Shaping a nanobody for an Alteromonas iron-sulfur protein

The target is a 2Fe-2S iron-sulfur cluster-binding protein from Alteromonas, or possibly one domain of it. Its site combines a helix, strands and loops, with charged side chains set among hydrophobic ones.

Target sequence: MSHTIRITLDEVRKKPQVILKTMEDKRSAPESHCRGGHCGVCKCTLKAGKVRYLREPLAFLDDHEFLPCVSIPDTETVEIELEAG

Starting nanobody (VHH): QVQLVESGGGSAQPGGSLRLSCAVSGSLSNIITLGWFRQAPGKQRELVARINSVGGTPNYADSVKGRFTISRDNGWNTVYLQSNSLKPEDSAVYYCNVFLYDLELEELENYWGQGTQVTVSS

Every structure and binding outcome here is computed, and none is measured. Numbering is sequential along each chain, with no antibody scheme applied.

At the start, the binder's CDR3 loop covers target Val12, Arg13, Pro16, Gln17, Leu54 and Ile72. CDR1 meets target Arg52 and Ile72, while CDR2 makes polar contacts with target Asp10, Arg52, Asp74 and Glu76. Each step mutates the parent sequence, meaning the best design so far, and is judged against it.

1. Per the model, Phe99→Tyr/Leu108→Thr probably impairs recognition of the target. In the parent sequence, binder Phe99 rests against target Val12, Arg13 and Pro16, and binder Leu108 against target Pro16, Gln17, Leu54 and Ile72. The variant has no reliable pose. Both mutations add polarity to largely hydrophobic contacts, so either could be responsible.

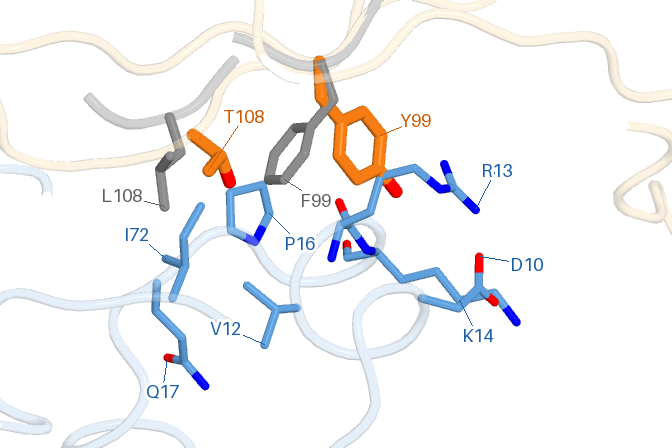
Phe99→Tyr/Leu108→Thr on the parent pose near target Val12, Arg13, Pro16 and Ile72, with old side chains gray, new ones orange and target residues blue. Each close-up shows one of several predicted models, with close polar atoms joined by dashes; the text counts only contacts that most of the models share.

2. Should the binder carry Asn30→Asp/Ile31→Leu, its predicted affinity will rise. In CDR1, position 30 makes no steady target contact before or after, and position 31 keeps its backbone hydrogen bond to target Arg52. The contacts do not explain the gain. Both mutations join the parent sequence.

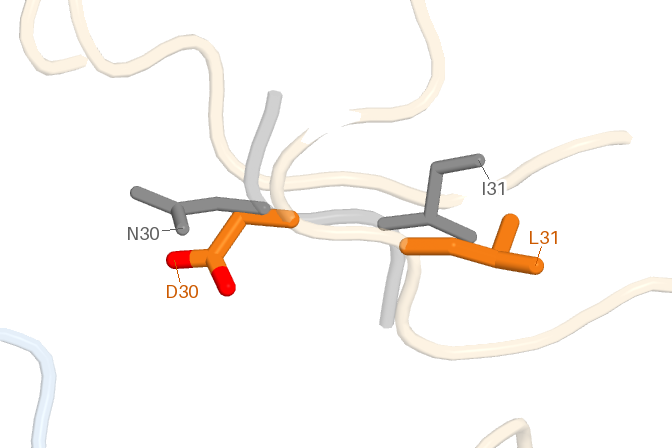
Asn30→Asp/Ile31→Leu, with no target residue close enough to draw.

3. Predicted affinity for the Thr33→Ser/Asn97→His variant stays about the same. Binder His97 leans on target Arg13, which Asn97 only grazes, while Ser33 loses a faint contact with target Leu9. Binder Asp30 gains a salt bridge to target Arg52, but binder Ile32 stops packing against that arginine, and binder Asn52 loses hydrogen bonds to the target's Arg52 and Asp74 side chains. Gains and losses may cancel, and neither mutation is kept.

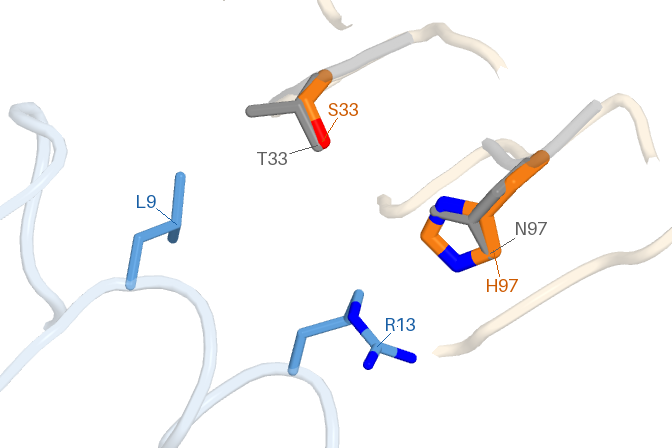
Thr33→Ser/Asn97→His beside target Leu9 and Arg13.

4. Think of Leu31→Ile/Asn110→Asp as a large downgrade to predicted binding. Binder Asn110, in CDR3, hydrogen-bonds to both the backbone and side chain of target Arg13, whereas the variant cannot be placed with confidence. Position 31 merely returns to its starting residue, so suspicion falls on Asp110. An acid looks attractive beside arginine, but it lacks the amide that lets asparagine donate a hydrogen bond to a backbone carbonyl.

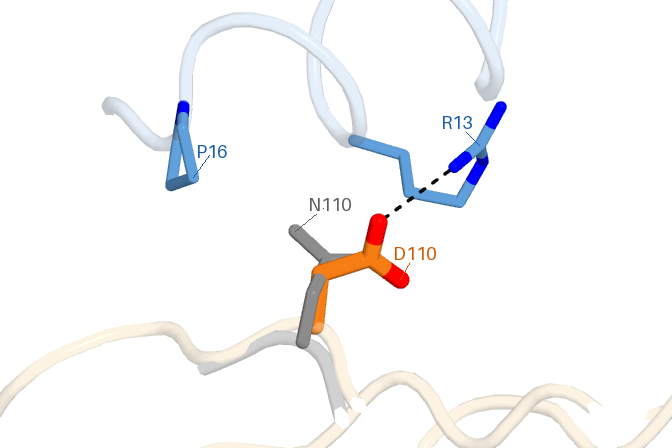
Asn110→Asp beside target Arg13 and Pro16.

5. In this model, Ile32→Tyr appears to leave the binder worse at binding the target. Ile32, in CDR1, nestles against target Arg52 and Ile72. With tyrosine there, the binder adopts another pose in which the new ring has no steady contact. The original spot may be too tight for it.

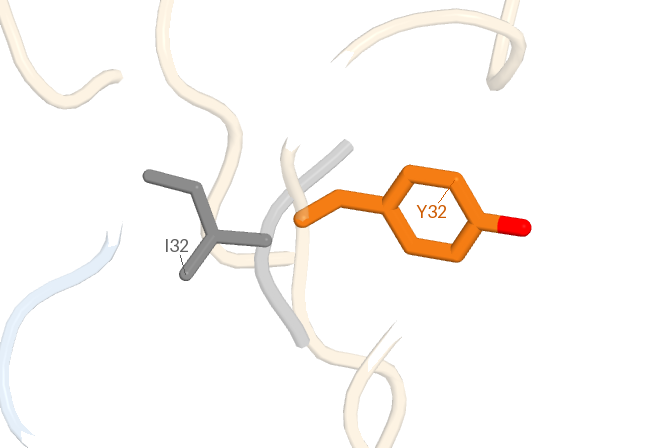
Ile32→Tyr with the parent binder laid onto the variant's pose and no target residue within drawing range.

6. Thr33→Glu/Asn110→Glu is expected to weaken binding sharply. In the parent sequence, binder Thr33 brushes target Leu9 and binder Asn110 holds target Arg13, but no dependable pose emerges for the variant. A charge beside leucine and a lost hydrogen-bond donor are both plausible costs.

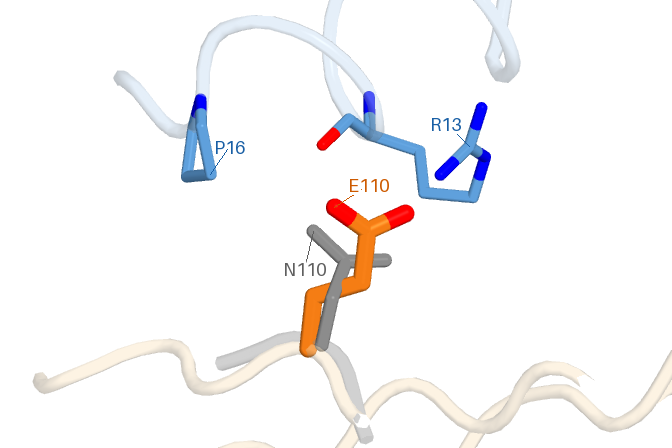
Asn110→Glu on the parent pose, near target Arg13 and Pro16.

7. Per the model, Phe99→Tyr/Asn110→Phe probably impairs recognition severely. Both original CDR3 residues engage target Arg13, one by packing and one by hydrogen bonding, and the variant's placement is uncertain. Phenylalanine cannot supply asparagine's side-chain hydrogen bonds, and tyrosine's hydroxyl may fit poorly near target Val12 and Pro16.

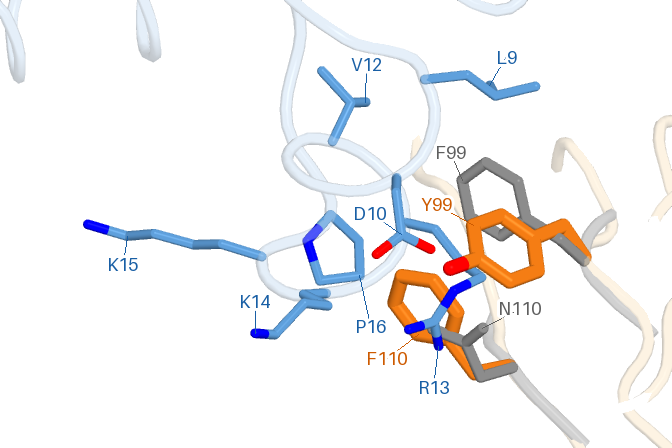
Phe99→Tyr/Asn110→Phe on the parent pose, near target Leu9, Val12, Arg13 and Pro16.

8. Should the binder carry Phe99→Ala/Asn110→Phe, its modelled affinity will fall. The binder sits differently, and neither new residue keeps a steady contact. Alanine removes the ring that covers target Val12, Arg13 and Pro16, and the hydrogen bonds from binder position 110 go too. Either loss could loosen the hold on the helix.

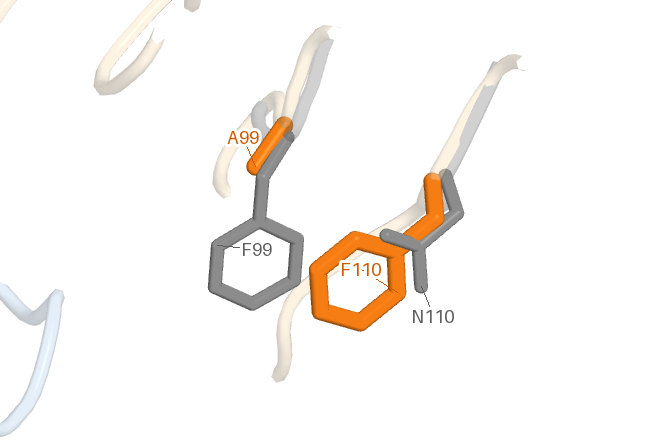
Phe99→Ala/Asn110→Phe with the parent binder laid onto the variant's pose and no target residue near enough to show.

9. Predicted affinity for the Asn52→Lys/Phe99→Glu variant drops steeply. Binder Asn52, in CDR2, hydrogen-bonds to target Arg52 and Asp74, while the variant yields no trustworthy pose. Lysine might be repelled by that arginine, and glutamate would put a charge where binder Phe99 covers target Val12 and Pro16.

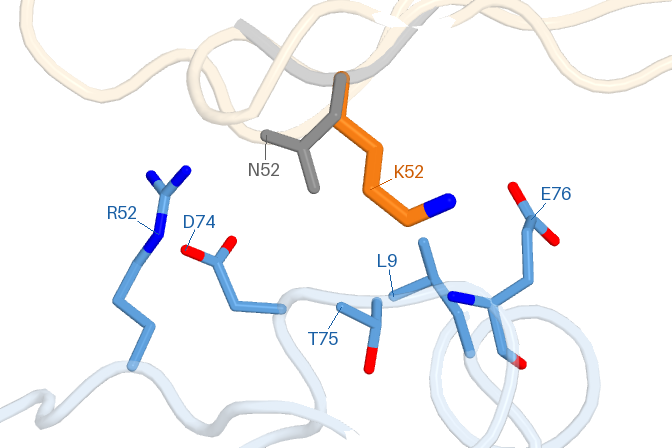
Asn52→Lys on the parent pose, near target Leu9, Arg52, Asp74 and Glu76.

10. Think of Asn59→Tyr/Asn110→Gln as a major downgrade to computed binding. Binder Asn59, in CDR2, touches and hydrogen-bonds to target Glu76, and the variant finds no convincing pose. Glutamine keeps the amide of binder Asn110, but its extra carbon may misalign the bonds to target Arg13. Tyrosine's bulk could also contribute.

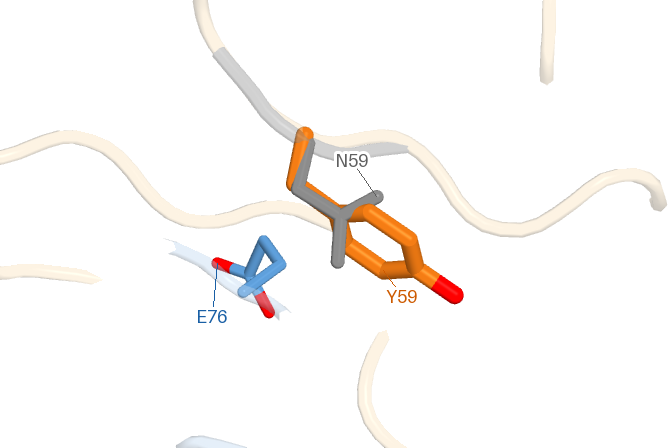
Asn59→Tyr on the parent pose, beside target Glu76.

11. In this model, Asn52→Ile appears to leave the binder better at binding the target. Binder position 52 trades its hydrogen bonds to target Arg52 and Asp74 for packing against target Leu9, Asp74 and Thr75. Binder Thr33 now packs against target Leu9 and binder Arg50 against target Asp10, although binder Asn59 loses its hydrogen bond to target Glu76. Burying nonpolar surface plausibly pays more here than hydrogen bonds that compete with water. Ile52 enters the parent sequence.

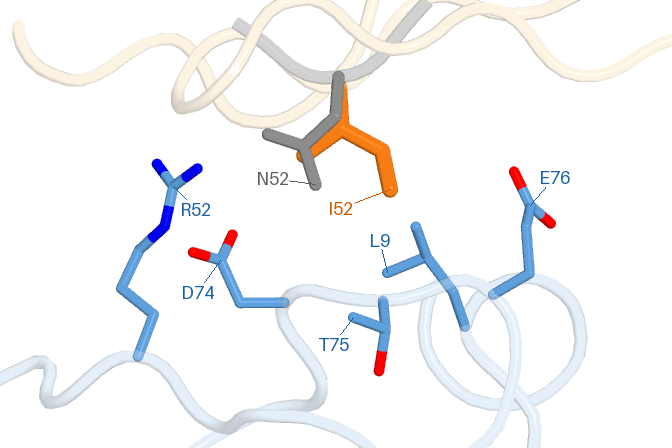
Asn52→Ile among target Leu9, Arg52, Asp74, Thr75 and Glu76.

12. Thr33→Ser/Leu34→Met is expected to improve binding. In CDR1, the smaller Ser33 only skims target Leu9, while binder Phe99 gains packing against that leucine. Binder position 34 has no steady target contact either way. Serine may make room for the ring, but it brings no net gain in the different setting of step 3, so it cannot take the credit alone. Both mutations are carried forward.

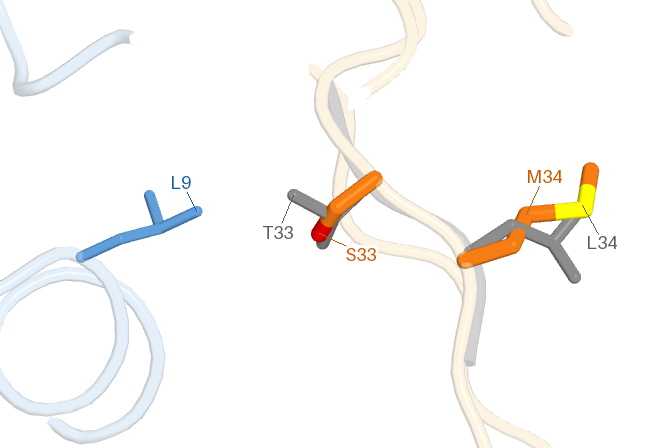
Thr33→Ser/Leu34→Met near target Leu9.

13. Per the model, Ile52→Val/Asn110→Ser probably does serious harm to recognition. Binder Ile52 now lies against target Leu9, Asp74, Thr75 and Glu76, but the variant cannot be reliably positioned. Both side chains shrink, so valine may fill that patch less well and serine may fall short of target Arg13.

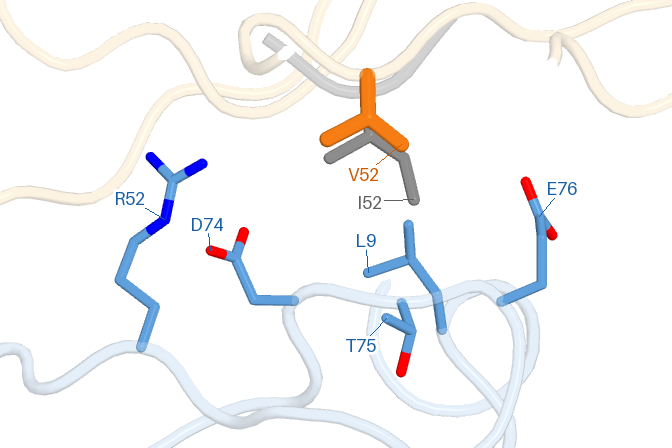
Ile52→Val on the parent pose, near target Leu9, Asp74, Thr75 and Glu76.

14. Should the binder carry Asp30→Ile/Ser53→Phe, its predicted affinity will fall a long way. Binder Ser53, in CDR2, hydrogen-bonds to target Arg52, which binder Asp30 lightly touches. The variant has no settled pose, perhaps because two hydrophobic side chains replace the arginine's polar neighbors.

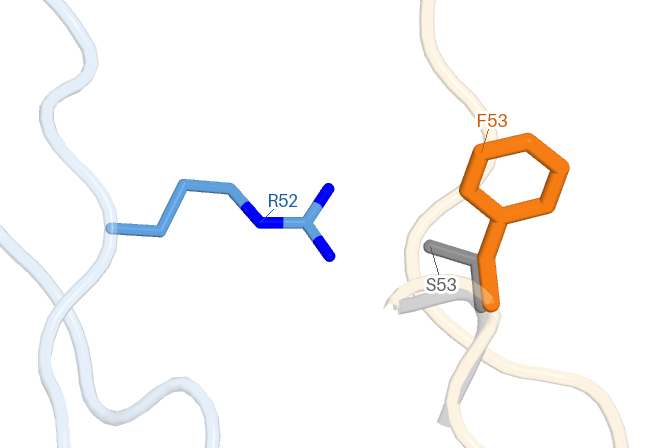
Ser53→Phe on the parent pose, beside target Arg52.

15. Predicted affinity for the Asn59→Pro/Phe99→His variant goes down sharply. The pose changes, and binder position 59 moves from target Glu76 to Arg13. Binder His99 just grazes target Pro16, whereas Phe99 covers target Leu9, Val12, Arg13 and Pro16. Histidine may be too polar for this patch, and proline may distort CDR2.

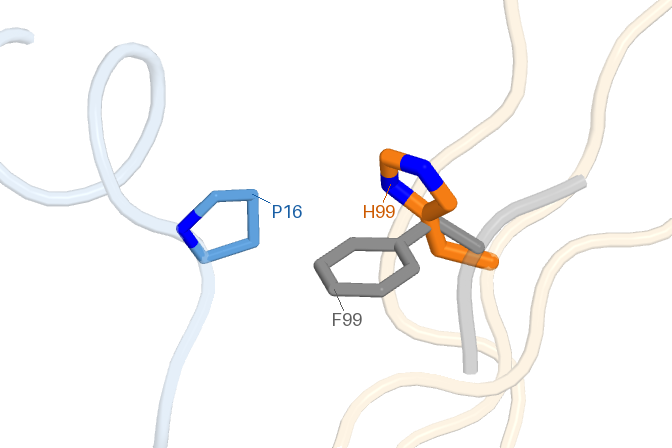
Phe99→His near target Pro16, with the parent binder laid onto the variant's pose.

16. Ser53→Glu is expected to weaken binding. The binder's serine hydrogen-bonds to target Arg52, while glutamate makes only glancing contact and forms no salt bridge. The longer side chain probably has unsuitable geometry despite its complementary charge, and the parent sequence stands.

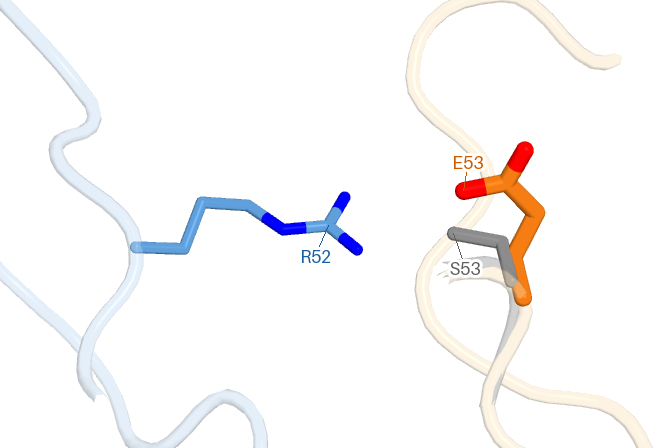
Ser53→Glu beside target Arg52.

The best design comes from step 12 and carries Asn30→Asp/Ile31→Leu/Thr33→Ser/Leu34→Met/Asn52→Ile. Its predicted binding is far better than the starting nanobody's, and its interface is modelled with confidence.

Final sequence: QVQLVESGGGSAQPGGSLRLSCAVSGSLSDLISMGWFRQAPGKQRELVARIISVGGTPNYADSVKGRFTISRDNGWNTVYLQSNSLKPEDSAVYYCNVFLYDLELEELENYWGQGTQVTVSS

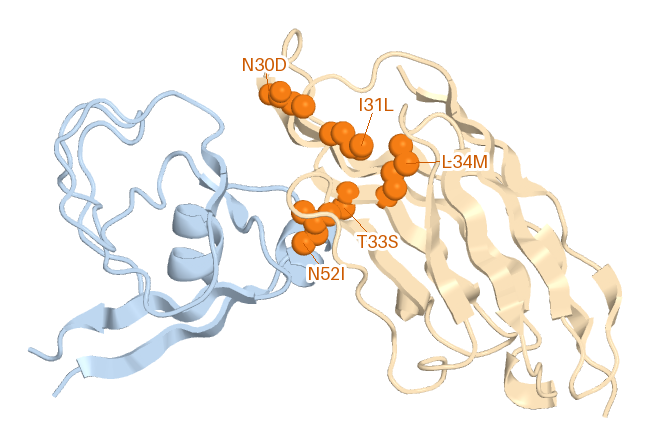
The whole final complex, with the target pale blue, the binder pale orange and side chains that differ from the start as orange spheres.

At the target's helix, the predictions favor a nonpolar ring and a short amide from the binder: Phe99 over target Leu9, Val12, Arg13 and nearby Pro16, and Asn110 hydrogen-bonded to target Arg13. Every variant replacing either fares worse, although each also carries a second mutation.

In CDR2, they favor hydrophobic Ile52 against target Leu9 and Asp74 through Glu76, the one gain traced to a single mutation, and small, polar Ser53 facing target Arg52. In CDR1, they prefer isoleucine to tyrosine at 32, and favor Asp30 with Leu31 and Ser33 with Met34 as pairs.

Binder Leu108 and Tyr101 add packing around target Leu54, framework Phe37 and Trp112 rest on target Arg13, and binder Arg50 forms salt bridges with target Asp10 and Glu76, though none is tested alone. Overall, the predictions favor keeping the hydrophobic contacts nonpolar, avoiding bulky rings at binder positions 32, 53 and 110, and never swapping a neutral hydrogen-bonding residue for an acid simply because a target arginine is close.